# A helical minibinder against an SMI1/KNR4 family protein

A phenylalanine, with an isoleucine beside it, gives a hydrophobic centre to an otherwise largely polar site on this SMI1/KNR4 family (SUKH-1) protein from Bacteroidota.

Target sequence: MEELEEILLRLDFKKRNEKPKKTIEEIETLIKFQLPLDYKKFLENYMCFEGSVGKEYIQLWSLEELIETNINYGILDNLTKTIGIGGNGSNEFIAIELTEEHVYRIVLSPFIDLDKQYHIEIGTSFTDFLTRLETGKEWFENETE

Starting binder, 91 residues: MSEETKERLKKFKEPFKAILQIAIFVVRNGSEEKKEKFIEELLDIVDELLELLEEDEDNDIETKRVKKNYRSFRRHLKRALKKVRKKKKKQ

Here is the predicted structure of the unmutated complex.
């Protein structure tokens, strides 16, 4: 039993009952890098998600939504080695970034100003990203201090 | 969050999504003059929403999260506005 599947079950992610209408190969061909294995398991086996995880609110897009959404928000045209995978319901999207060191990280990025310098690391993997949220981690510092 | 504030935020959910998409389009495709005007209008709207939320006496998790998200949006808008104004001075 993989750690990710345990997390997704605890969070009541809805499993697919049909094969996805698009393939991961189609996505990887367009973005020109491979997606991490744990995120691929999510895409192939689960529907989109929207809800609170710990103290944050997240949207995670389905496999079928990825290409159109990334194009419509200009993510692929404006950020290298980055694919958007969801959002916070506001001005931030969640993305997978392949770093110059060839490691993945999960980042929070502003829609209104696409620039890697504004990325906030919110996980070292898709699994870690969800674990951090489930344990109550917040993305933004306390603004009153 | 008060019931009045929750009801107003529910009414803004779809319009906010549309406004964000328009903002993205304007920032990417607009002239520096159009970007500046649009970002200024958005900042006014976000500032008014934050004032409403600050008047809310509730300090629950949902209220704190919404405030943090709008403050983050305001921060990015202010930065984007500075960039536009700086670029206009160099023209």
């Amino acid at each position: 039993m993989e750690e990710l599947e345990e997390i997704l079950l605890r969070l009541d992610f809805k499993k697919r009952n049909e094969k996805p209408k698009k393939t991961i190969e189609e996505i990887e061909t367009l973005i020109k890098f491979q997606l991490p294995l744990d995120y691929k398991k999510f895409l192939e086996n689960y529907m989109c998600f929207e809800g609170s995880v710990g103290k944050e609110y997240i949207q995670l897009w389905s496999l079928e939504e990825l290409i159109e959404t990334n194009i419509n928000y200009g993510i692929l045209d404006n950020l290298t080695k980055t694919i958007g995978i969801g959002g916070n319901g506001s001005n931030e999207f969640i993305a997978i970034e392949l770093t110059e060191e060839h490691v993945y990280r999960i980042v929070l990025s502003p829609f209104i100003d696409l620039d890697k310098q504004y990325h906030i690391e919110i996980g070292t993997s898709f699994t870690d990203f969800l674990t951090r949220l489930e344990t109550g981690k917040e993305w933004f510092e306390n603004e009153t201090e | 969050m008060s019931e009045e504030t929750k009801e107003r935020l529910k009414k803004f959910k779809e319009p906010f999504k549309a406004i964000l998409q328009i903002a993205i389009f304007v920032v990417r495709n607009g002239s520096e003059e159009k970007k500046e005007k649009f970002i200024e209008e958005l900042l006014d709207i976000v500032d008014e929403l934050l004032e409403l939320l600050e008047e809310d006496e509730d300090n629950d998790i949902e209220t704190k999260r919404v405030k943090k998200n709008y403050r983050s949006f305001r921060r990015h808008l202010k930065r984007a506005l500075k960039k536009v104004r700086k670029k206009k001075k160099k023209q």

The binder's first helix meets that phenylalanine, target Phe111, while its third runs past Ile112 and several acidic side chains. All structures and outcomes here come from computation, and none from measurement. Each trial modifies the parent sequence, meaning the best design so far.

## p.Leu77Arg + p.Arg79Gln

In helix 3, binder Leu77 rests on target Ile112, while Arg79 forms a salt bridge with Asp113 and a hydrogen bond with Tyr118. Probably, these replacements leave the binder holding the target far less tightly. No reliable bound arrangement emerges. Charge beside Ile112 is a plausible cause, but the two effects cannot be separated.

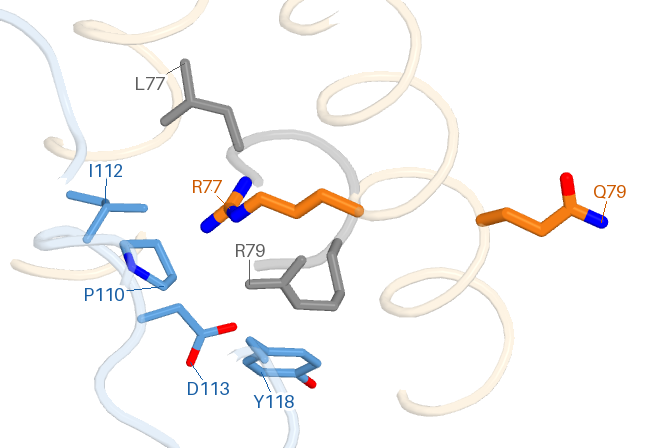
p.Leu77Arg + p.Arg79Gln, laid onto the parent's pose near Ile112, Asp113 and Tyr118, with old side chains gray, new ones orange and target residues blue. Dashes in these pictures mark polar contacts in a single prediction; the discussion ignores those that don't recur across predictions.

## p.Phe16Asn

Binder Phe16, in helix 1, lies against target Ser90. In predicted binding, the advantage goes to the parent sequence. Asn16 finds no lasting partner, suggesting that a small amide cannot cover the loop as the ring does.

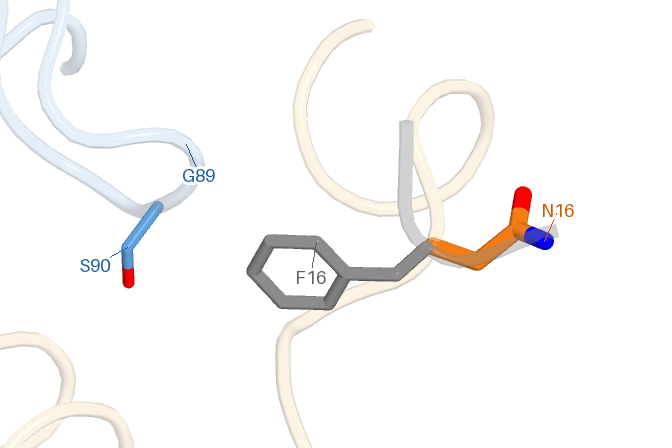
p.Phe16Asn beside target Gly89 and Ser90.

## p.Arg75Ile

Binder Arg75, in helix 3, pairs with target Glu143. Applied to this binder, the replacement yields a predicted affinity about equal to the parent's. Ile75 makes no steady contact, so the salt bridge seems dispensable, perhaps because water competes for both charges.

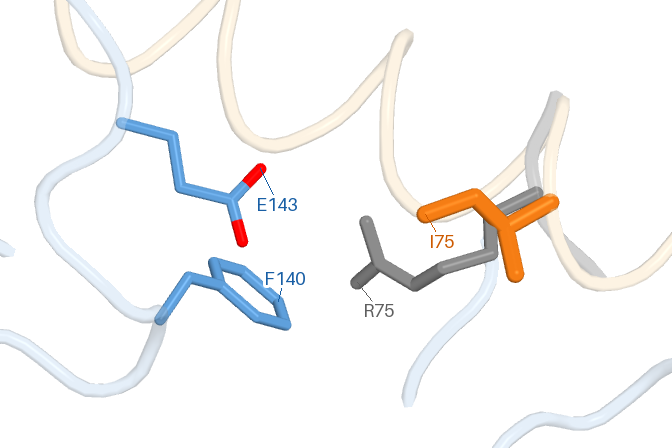
p.Arg75Ile near target Phe140 and Glu143.

## p.Arg28Tyr + p.Arg71Ser

Binder Arg28, in helix 1, donates a hydrogen bond to the backbone of target Tyr73; Arg71, in helix 3, leans on Glu143. Modelled binding after these replacements is much the same. Tyr28 hydrogen-bonds to target Asn78, possibly compensating, while Ser71 loses touch with the target.

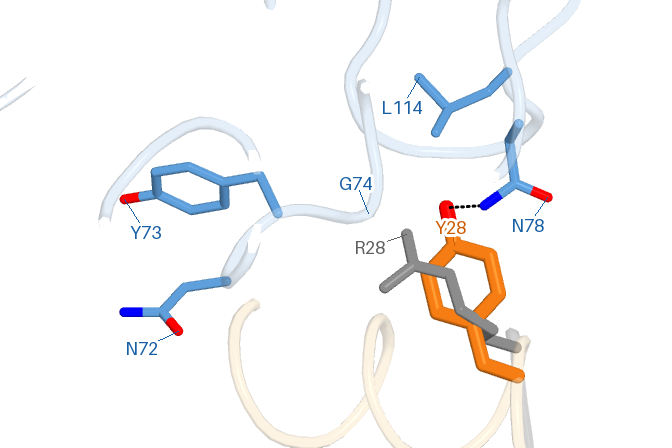
p.Arg28Tyr near target Tyr73 and Asn78.

## p.Phe16Ser

This replacement removes the binder ring that covers target Ser90. The prediction places the variant below the parent sequence. Ser16 has no stable contact, and although binder Glu14 now reaches Ser90, it apparently cannot substitute for the aromatic surface.

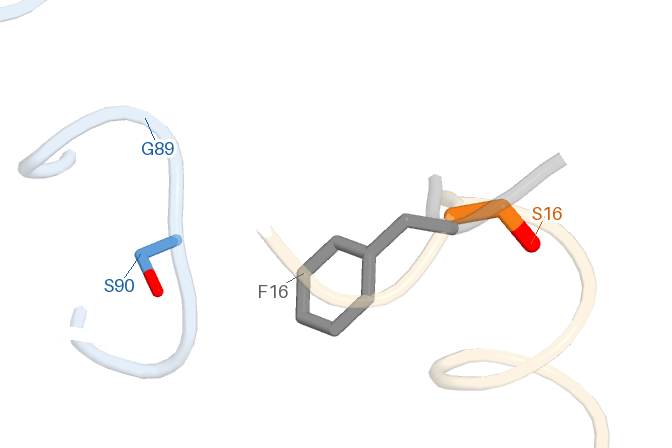
p.Phe16Ser beside target Gly89 and Ser90.

## p.Arg28Glu + p.Arg79Lys

Binder Arg28 bonds to the target's Tyr73 backbone, and Arg79 engages Asp113 and Tyr118. Relative to the parent sequence, the pair is expected to make a poorer binder. Glu28 hydrogen-bonds to target Asn78 but approaches the like-charged Asp77, while Lys79 only grazes Tyr118. Either repulsion or lost contacts could be responsible.

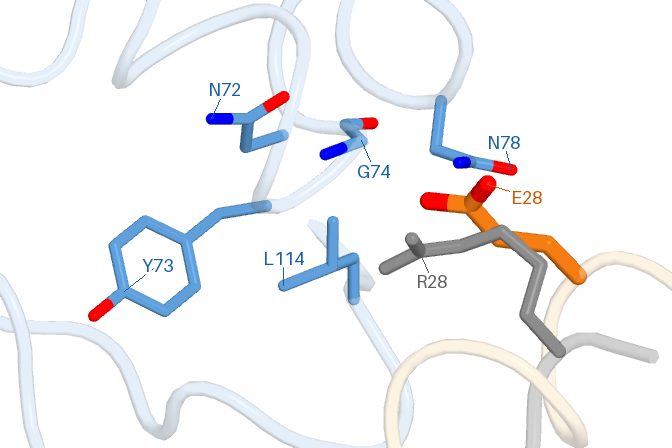
p.Arg28Glu near target Tyr73 and Asn78.

## p.Val27Thr

Binder Val27, in helix 1, just brushes target Ile112. The replacement probably leaves binding about as tight as before. Thr27, similar in shape but polar, has no persistent contact; there was seemingly little to lose.

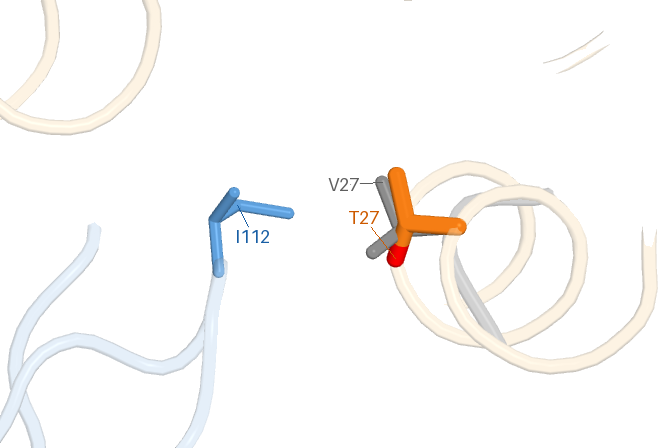
p.Val27Thr beside target Ile112.

## p.Ile61Gln

Binder Ile61, in helix 3, makes glancing contact with target Lys55. Against the parent sequence, the computed result is roughly a tie. Gln61 touches Lys55 just as lightly, consistent with a tolerant edge position.

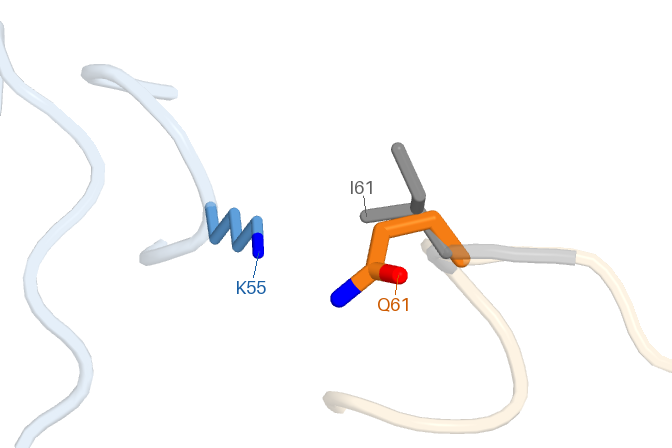
p.Ile61Gln beside target Lys55.

## p.Ile61Leu

Here the binder isoleucine skimming target Lys55 becomes its isomer. This yields a binder predicted to be about equivalent to the parent. Leu61 sits more fully against Lys55, but packing on a flexible lysine may be worth little.

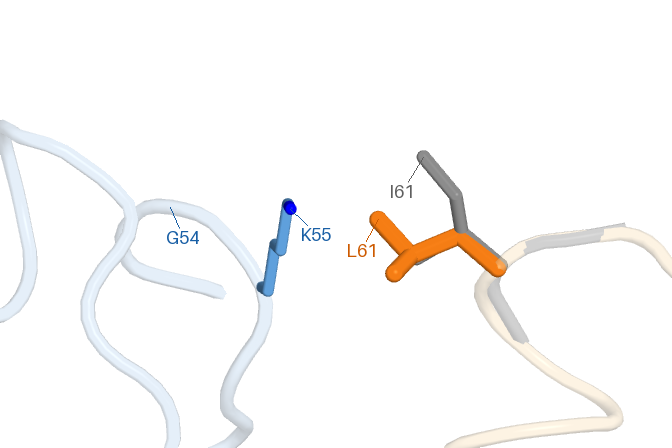
p.Ile61Leu near target Gly54 and Lys55.

## p.Leu20Tyr

Binder Leu20, in helix 1, nestles against target Asn91 and Phe111. Predicted binding after the replacement is much weaker. The variant cannot be placed on the target with confidence, possibly because the larger, rigid ring does not fit the leucine's space.

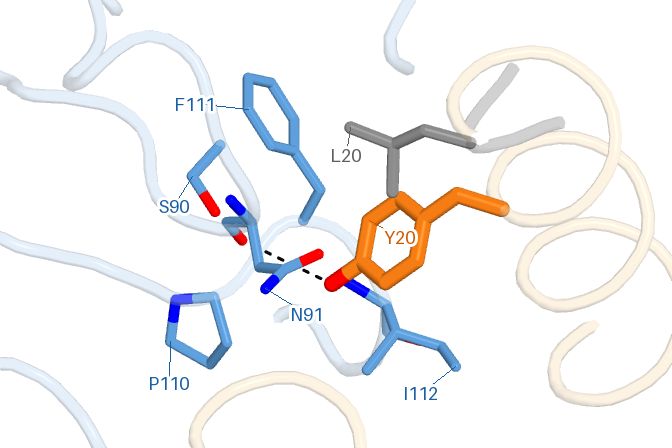
p.Leu20Tyr amid target Asn91, Phe111 and Ile112.

## p.Lys68Ile

Binder Lys68, in helix 3, forms a salt bridge with target Glu138. The computation ranks this variant below the parent sequence. Ile68 contacts target Phe140, but that hydrophobic contact apparently does not repay the lost charge pair.

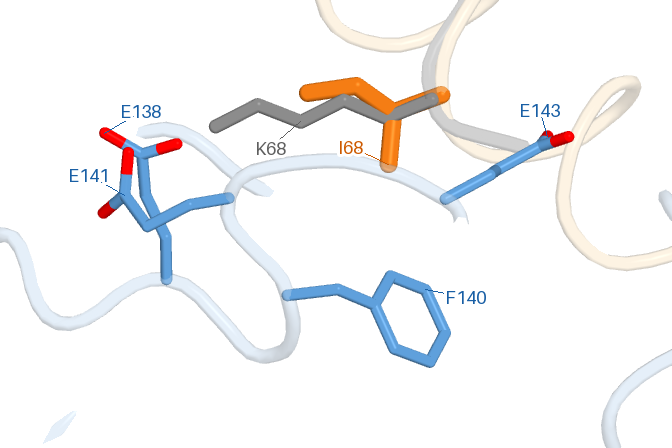
p.Lys68Ile near target Glu138 and Phe140.

## p.Arg79Lys

Binder Arg79 lies against target Asp113 and Tyr118, bonding to both. Relative to the parent, lysine alone makes a better predicted binder, which becomes the new parent sequence. Lys79 keeps only the packing on Tyr118, but binder His76 now also reaches that ring, and Lys83 gains a salt bridge with target Asp115. The slimmer side chain may let its neighbours settle. This also points to Glu28 as the liability in the earlier pair.

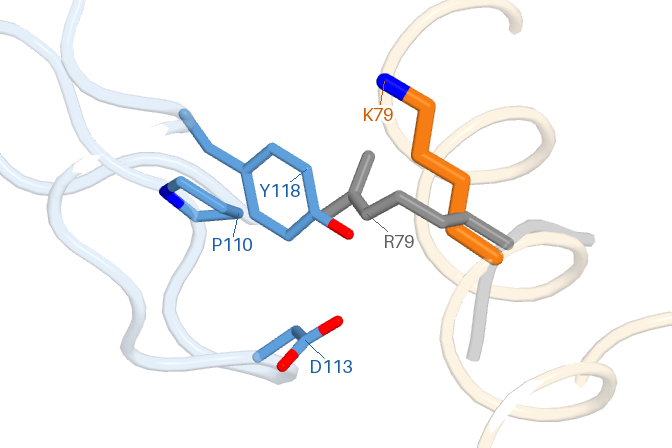
p.Arg79Lys near target Asp113 and Tyr118.

## p.Phe16Asn with Lys79 present

In the new parent, binder Phe16 still covers target Ser90. The replacement probably leaves the binder attached far less tightly. Asn16 merely grazes target Asn91, and binder Phe73 loses contact with Ile112. The missing ring again seems costly, though the contacts do not clearly explain the larger penalty.

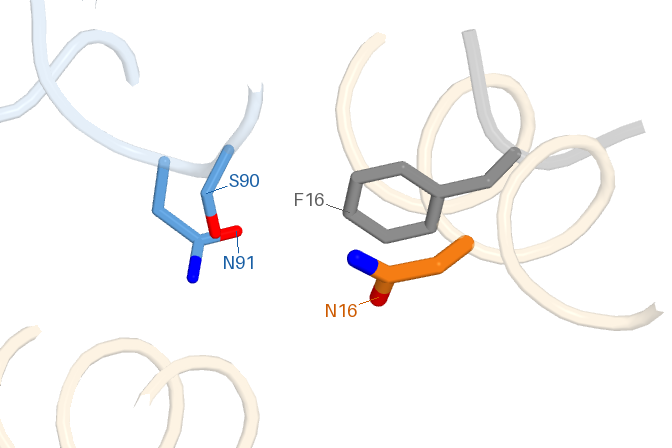
p.Phe16Asn near target Ser90 and Asn91.

## p.His76Asn + p.Leu77Met

In helix 3, binder His76 touches target Pro110 and Tyr118, and Leu77 touches Ile112. In modelled binding, the parent sequence has a large advantage. Asn76 keeps Pro110 and hydrogen-bonds to Asn91 and Glu92, but leaves Tyr118; Met77 still meets Ile112. The Lys68 salt bridge to target Glu138 also disappears. The new hydrogen bonds may not offset these losses, and neither replacement can be singled out.

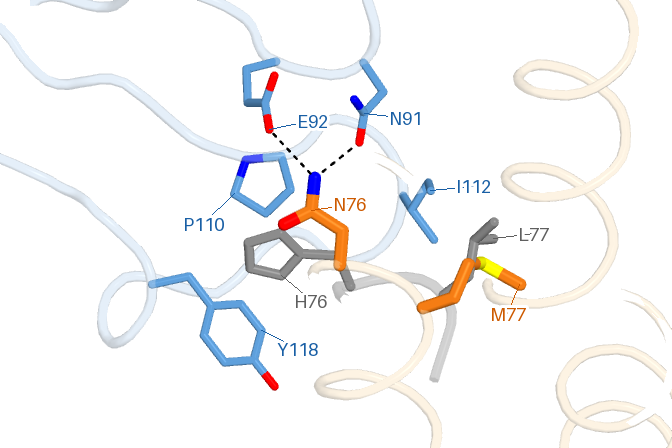
p.His76Asn + p.Leu77Met near target Asn91, Glu92, Pro110, Ile112 and Tyr118.

## p.Asn69Met

Binder Asn69, in helix 3, lightly touches target Glu56, Asn88, Ser90, Glu92 and Phe140. Methionine here yields a binder expected to roughly match the parent. Met69 rests on Ser90 and its backbone hydrogen-bonds to Asn91, gains perhaps cancelled as binder Arg65 leaves Glu56 and Ser72 leaves Phe140.

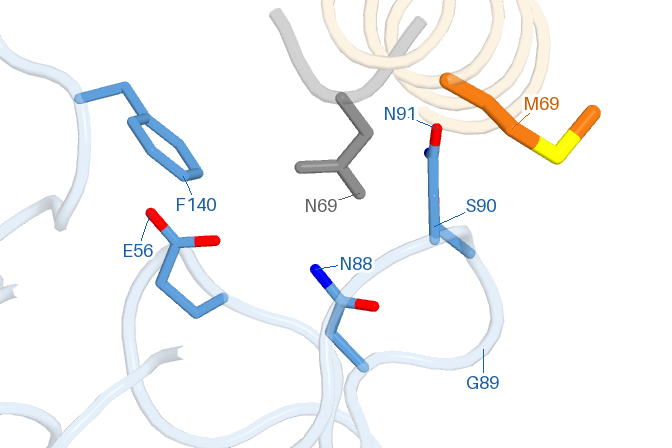
p.Asn69Met near target Ser90, Asn91 and Phe140.

## p.Ile61Gln + p.Ala80Val

In this parent's helix 3, Ile61 rests on target Lys55, and Ala80 scarcely reaches Asp113. Computed binding after both replacements is stronger, and both are kept. Gln61 retains Lys55, Val80 packs against Asp113, and binder Ile24 gains contact with Ile112, although the Lys83 bridge to Asp115 is lost. Since Gln61 alone was neutral in the earlier parent, gap filling by valine is the likelier explanation, but Val80 is never tested alone.

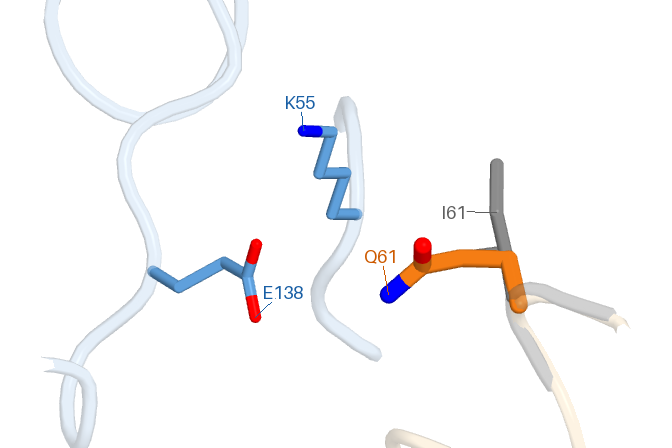
p.Ile61Gln near target Lys55 and Glu138.

## The resulting design

The best design carries p.Ile61Gln + p.Arg79Lys + p.Ala80Val. It is predicted to bind far better than the starting binder, with a confidently modelled interface.

Final sequence: MSEETKERLKKFKEPFKAILQIAIFVVRNGSEEKKEKFIEELLDIVDELLELLEEDEDNDQETKRVKKNYRSFRRHLKKVLKKVRKKKKKQ

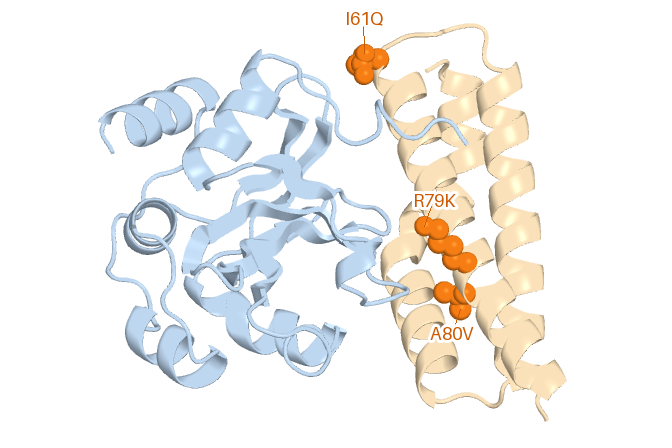
The final complex, with the target pale blue, the binder pale orange and side chains that differ from the start as orange spheres.

## What this target wants from a binder

In helix 1, the predictions favor a large hydrophobic side chain such as Phe16 over target Ser90, and a compact aliphatic one such as Leu20 against Asn91 and Phe111. In helix 3, they favor a positive charge at 68 for target Glu138, lysine over arginine at 79 beside Tyr118, and probably valine at 80 against Asp113. Binder His76 and Leu77 appear worth keeping, though they change only in combinations.

Binder positions 27, 61, 69 and 75 tolerate the replacements tried, as does Tyr28 together with Ser71. The predictions disfavor small polar residues at 16, tyrosine at 20, isoleucine at 68 and, by inference, an acid at 28 near target Asp77.